Scientist: The target is the ricin B-type lectin domain of human polypeptide N-acetylgalactosaminyltransferase 10.

Its sequence is: AAWGEIRNVGTGLCADTKHGALGSPLRLEGCVRGRGEAAWNNMQVFTFTWREDIRPGDPQHTKKFCFDAISHTSPVTLYDCHSMKGNQLWKYRKDKTLYHPVSGSCMDCSESDHRIFMNTCNPSSLTQQWLFE

The starting minibinder is: MESRAERRLRLAVRMAERDHGVSLEDFRRRGPDPDDKEDARRFLARLQREADPGPATPEEEAEFSRLAAALL

Here is the predicted structure of the unmutated complex.
Amino acid sequence: AAWGEIRNVGTGLCADTKHGALGSPLRLEGCVRGRGEAAWNNMQVFTFTWREDIRPGDPQHTKKFCFDAISHTSPVTLYDCHSMKGNQLWKYRKDKTLYHPVSGSCMDCSESDHRIFMNTCNPSSLTQQWLFE
Amino acid sequence: MESRAERRLRLAVRMAERDHGVSLEDFRRRGPDPDDKEDARRFLARLQREADPGPATPEEEAEFSRLAAALL
């Protein structure tokens, strides 16, 4: 399964938990890979699991929190993993979009306010293209 | 008449579909990992407490657990 940072092509910024508790939105922040493993491992490392959900941590030490989106325009948040797909199911497509089948929308972001949110899929939009490395 | 546990399961299943995108087909699909079944049980238990809040007796919780296990 893929794991590492989730970096946005359009902004060069990374998905980040920001020490958030359950229910907190993911944030878009400067990538910290190579600046200290503790910071990177705590906030900006994710695993795309065989269940097709996305969890903080490396494959050996994932937390049971899953990326979750409740509608086609909602923020992306962390929620308890229920392992039943639904709003926690993601497809990482060849066009580098993170597609959310239940809502039919794609993960997008805004650099100006650090938001990560769902939006109508547009594969030509660089802000909807993500590198999972 | 429907017991409290039966009502809570019905409401939890509806909430799972409406608010969390989890369909009835998703409840029936099983991987081999026993942790997945436990995750699903915890999720339904949380949803039924949200749907019908207030204290529950141990007997009501046990009945809900049996009904949820039969569904999963």

Colleague: Every structure and outcome here is predicted, and none comes from a measurement.

Scientist: Would H20R, in the binder's first helix, strengthen its grip on the target?

Colleague: No, the predicted grip is far weaker. H20 rests against target Y79, and its backbone hydrogen-bonds to that of target N87. With arginine, the binder has no reliable placement. A long, charged side chain may fit poorly here.

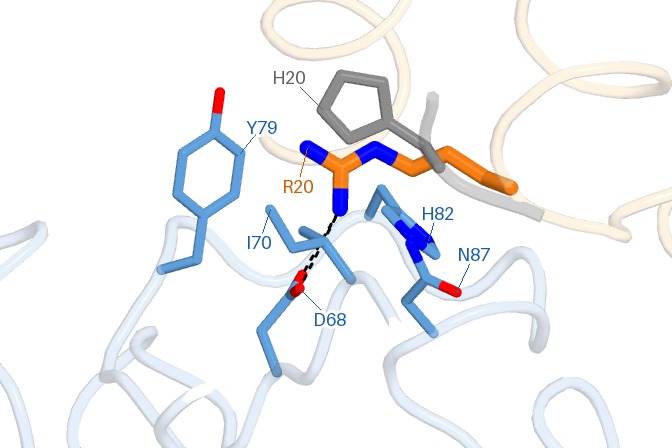
H20R beside target D68, I70, Y79, H82 and N87, with the old side chain gray, the new one orange and target residues blue. Throughout, dashed lines are the polar contacts of just the one model drawn; the discussion ignores those that don't recur across predictions.

Scientist: Would H20N be a step backward for this binder?

Colleague: Yes, modelled binding worsens greatly. Asparagine keeps the backbone bond to target N87 but loses the packing on Y79, which suggests that the bond alone is not enough.

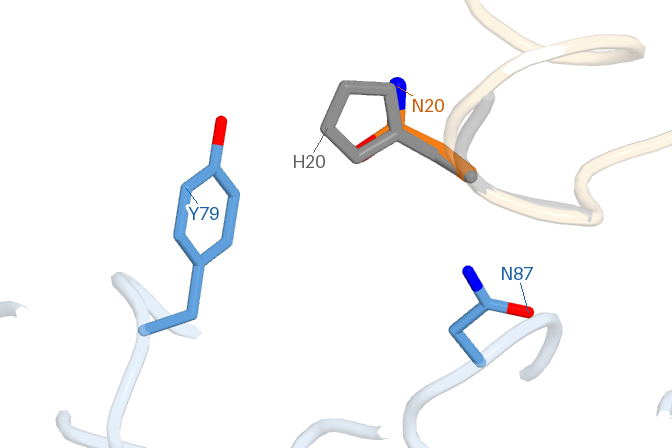
H20N with target Y79 and N87.

Scientist: Does H20A leave binding unchanged?

Colleague: No, predicted binding drops sharply, and the binder's position becomes uncertain. Alanine has the same backbone atoms to offer target N87, but its methyl group probably cannot fill the space the histidine ring occupies beside Y79.

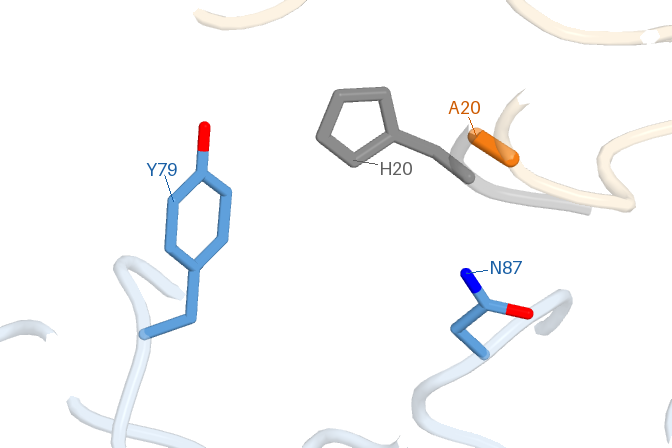
H20A with target Y79 and N87.

Scientist: Would D19Y, next door in the first helix, tighten the grip?

Colleague: No, it is expected to loosen it severely. D19 makes a backbone hydrogen bond to target N87, whereas the tyrosine variant yields no trustworthy complex. Either the added bulk or the lost charge could be responsible.

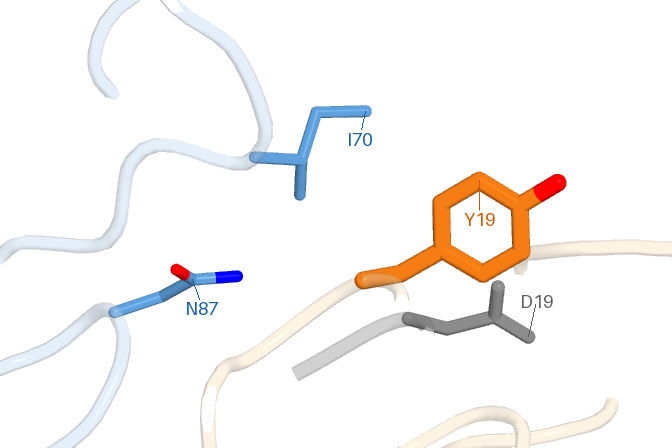
D19Y with target I70 and N87.

Scientist: Would D19E set the binder back?

Colleague: Yes, computed binding worsens, though less than with tyrosine. The charge and the backbone bond to target N87 both survive. Elsewhere, binder V22 and D39 gain packing on target H82 and S83 respectively, while binder D36 loses its packing on R51. These shifts give no clear cause, but both substitutions fit a preference for the shorter aspartate.

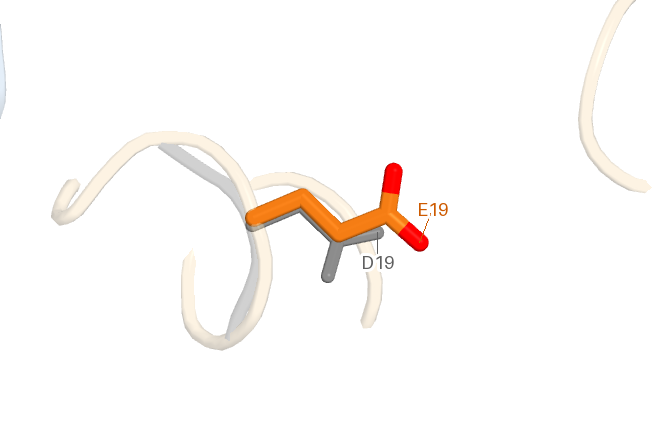
D19E, with no target residue near enough to draw.

Scientist: Does R4E, early in the first helix, leave binding as it is?

Colleague: Yes, it is essentially unchanged in the prediction. Neither residue has a steady contact with the target, which probably explains why reversing the charge is tolerated. Binder D26 now meets target M84, and binder R30 and R46 hydrogen-bond to the target's S83 backbone and Y79, without net benefit. The starting design remains the parent.

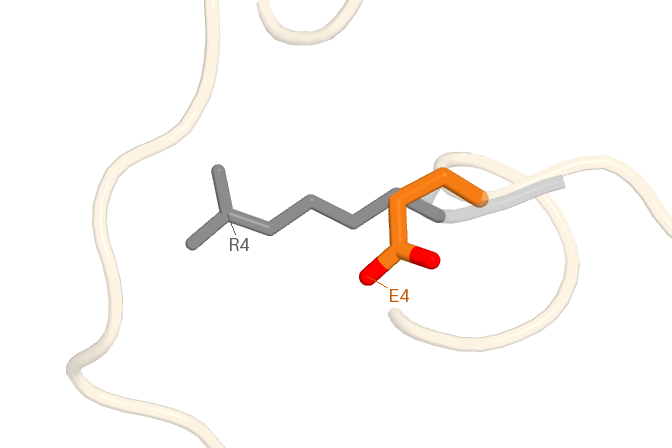
R4E, with no target residue close enough to show.

Scientist: Would H20Y strengthen the binder's hold?

Colleague: No, predicted binding stays roughly where it is. Tyrosine keeps the backbone bond to target N87 and leans on that residue instead of Y79. Binder F27 and R30 gain contacts with target S83, while binder D36 and F43 lose packing on R51 and M84. Another ring can apparently stand in for histidine in this parent, but the substitution is not kept.

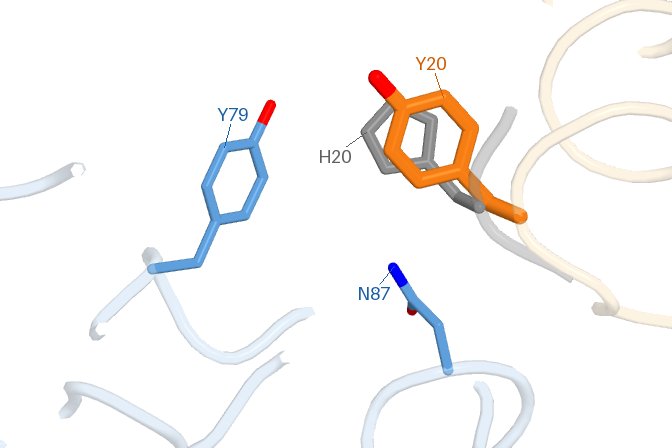
H20Y with target Y79 and N87.

Scientist: Would R29Q, in the second helix, be a step backward?

Colleague: No, the predicted effect is more like standing still. R29 lies near target K85, positive beside positive, whereas neutral glutamine only grazes target S83 and M84. However, binder R30 now approaches K85, so the repulsion may simply be relocated. A new salt bridge from binder D35 to target K64 brings no overall gain, and the parent keeps R29.

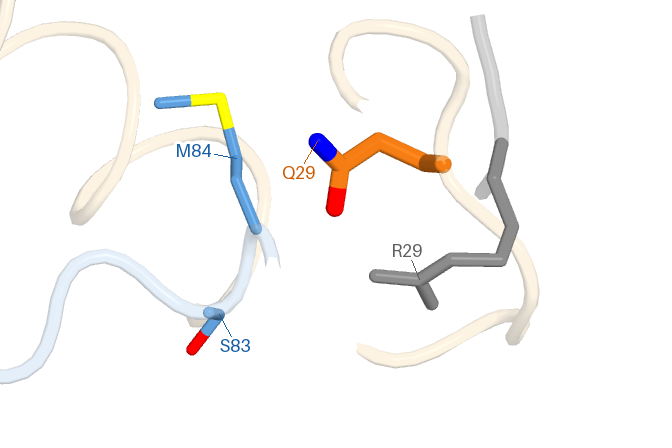
R29Q near target S83 and M84, with the old binder overlaid on the new pose.

Scientist: Does F43N, in the third helix, leave binding unchanged?

Colleague: No, modelled binding goes down. F43 lies against target Y79, H82 and M84, and the small, polar asparagine retains only H82. Binder D33 also loses its salt bridge to target R51, and binder D36 loses its R51 packing and S83 hydrogen bond. Despite some new contacts from binder H20 and R30, this patch of rings and methionine seems to need a large hydrophobic partner.

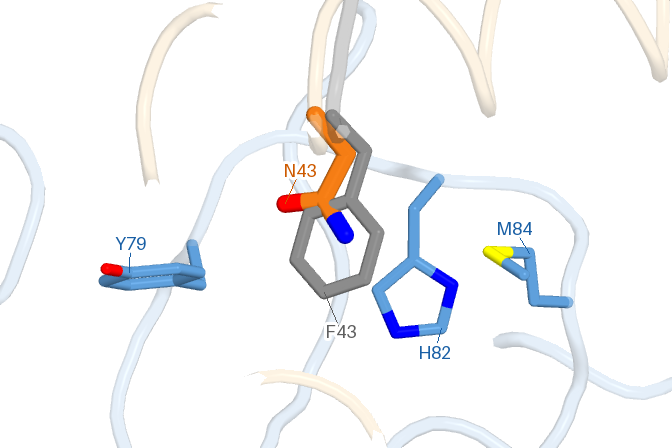
F43N with target Y79, H82 and M84.

Scientist: Would D36F, in the same helix, improve the grip?

Colleague: Yes, it strengthens predicted binding, and this variant becomes the parent. D36 packs against target R51 and S83, with a salt bridge to the first and a hydrogen bond to the second. Phenylalanine gives up both polar links, keeps the packing and reaches target W50. Binder D33 loses its bridge to R51 too, while binder R30 and D39 add packing on K85 and S83. The broader contact plausibly outweighs the losses.

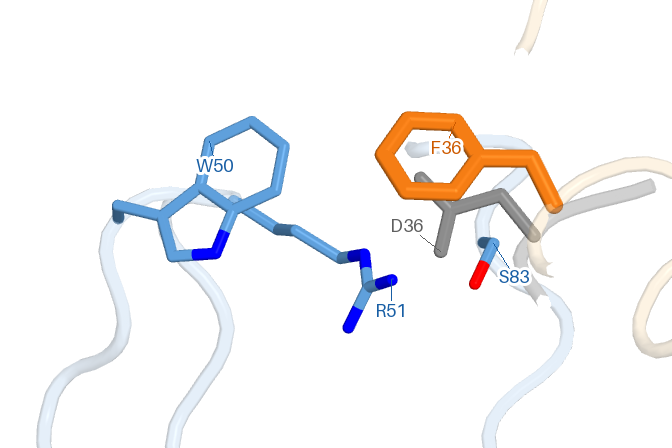
D36F with target W50, R51 and S83.

Scientist: Would G21H, in the loop after the first helix, be a setback?

Colleague: Yes, computed binding is far worse. G21 only brushes target G86, N87 and V102. Histidine presses against N87 and V102, but binder F36 loses target W50 and binder R30 leaves K85. Glycine may allow a close approach or a loop shape that a bulky side chain disturbs.

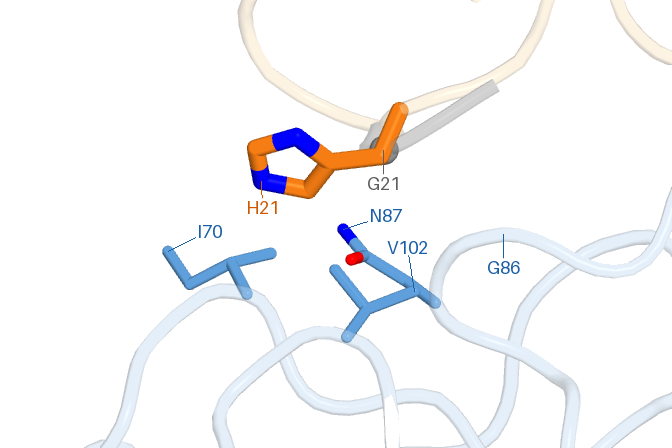
G21H with target I70, G86, N87 and V102.

Scientist: Does D35S, in the third helix, leave binding where it is?

Colleague: No, predicted binding goes up slightly. D35 hardly touches target R51, while serine hydrogen-bonds to it. The small hydroxyl may be better placed than the carboxylate. The parent now carries D35S/D36F.

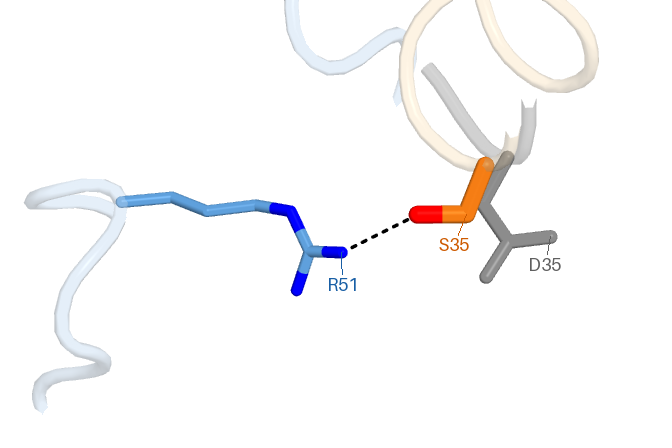
D35S with target R51.

Scientist: Would H20Y strengthen the grip of this parent?

Colleague: No, the modelled grip is much weaker. Histidine still contacts target Y79 and N87, but with tyrosine no dependable binding arrangement emerges. The same substitution is neutral in the starting design, so tolerance seems to depend on the rest of the binder. The contacts do not show why.

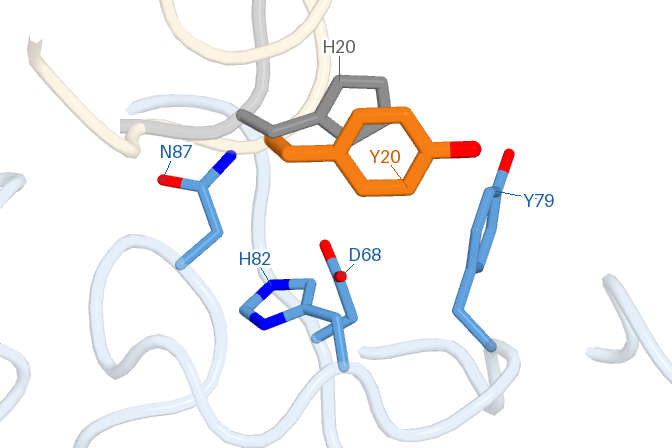
H20Y with target D68, Y79, H82 and N87.

Scientist: Would F36E be a step backward?

Colleague: No, it is a predicted step forward, and it is kept. Glutamate gives up target W50, still rests against R51 and S83, and forms a salt bridge to R51. Binder D33 regains its own bridge to R51 and binder F27 meets S83, although S35 loses its hydrogen bond. Both phenylalanine and glutamate extend farther than aspartate, so reach may matter here, with glutamate adding a complementary charge.

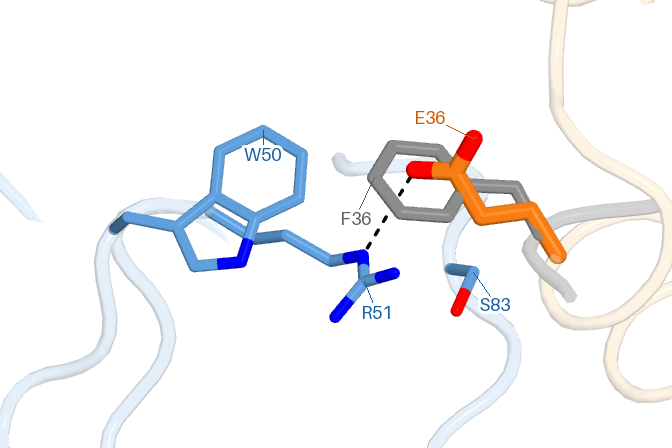
F36E with target W50, R51 and S83.

Scientist: Which design comes out best overall?

Colleague: The one carrying D35S/D36E relative to the start. Its predicted binding is far better than the starting design's, and its interface is modelled with confidence.

Its sequence is: MESRAERRLRLAVRMAERDHGVSLEDFRRRGPDPSEKEDARRFLARLQREADPGPATPEEEAEFSRLAAALL

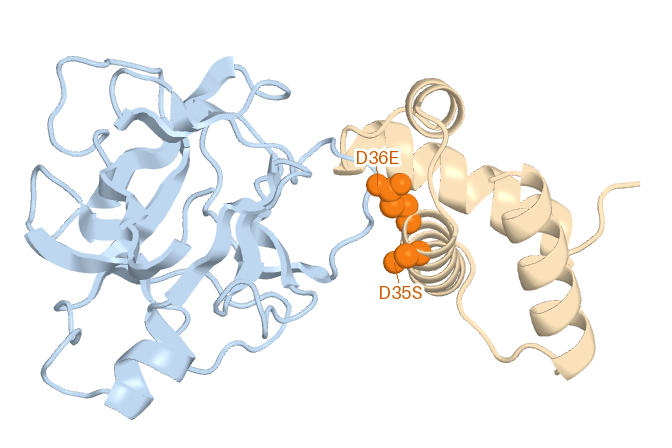
The whole final complex, with the target pale blue, the binder pale orange and side chains that differ from the start as orange spheres.

Scientist: What does this target want from a binder?

Colleague: The predictions favor a large hydrophobic ring at binder position 43, against target Y79, H82 and M84. Beside target R51 they favor glutamate at 36, supported by binder D33. Serine at 35 helps slightly alongside F36, though its value alongside E36 is not isolated. Around target N87 they favor a short acid at 19, histidine at 20 and glycine at 21.

Binder V22, F27 and A40 also cover target M84, while binder D39 and R46 form salt bridges with target K64 and D80, though no variant tests those positions.

The predictions argue against adding bulk at 19 or 21, replacing H20, or putting a small polar residue at 43. They also caution against assuming that a substitution tolerated in one parent is safe in another.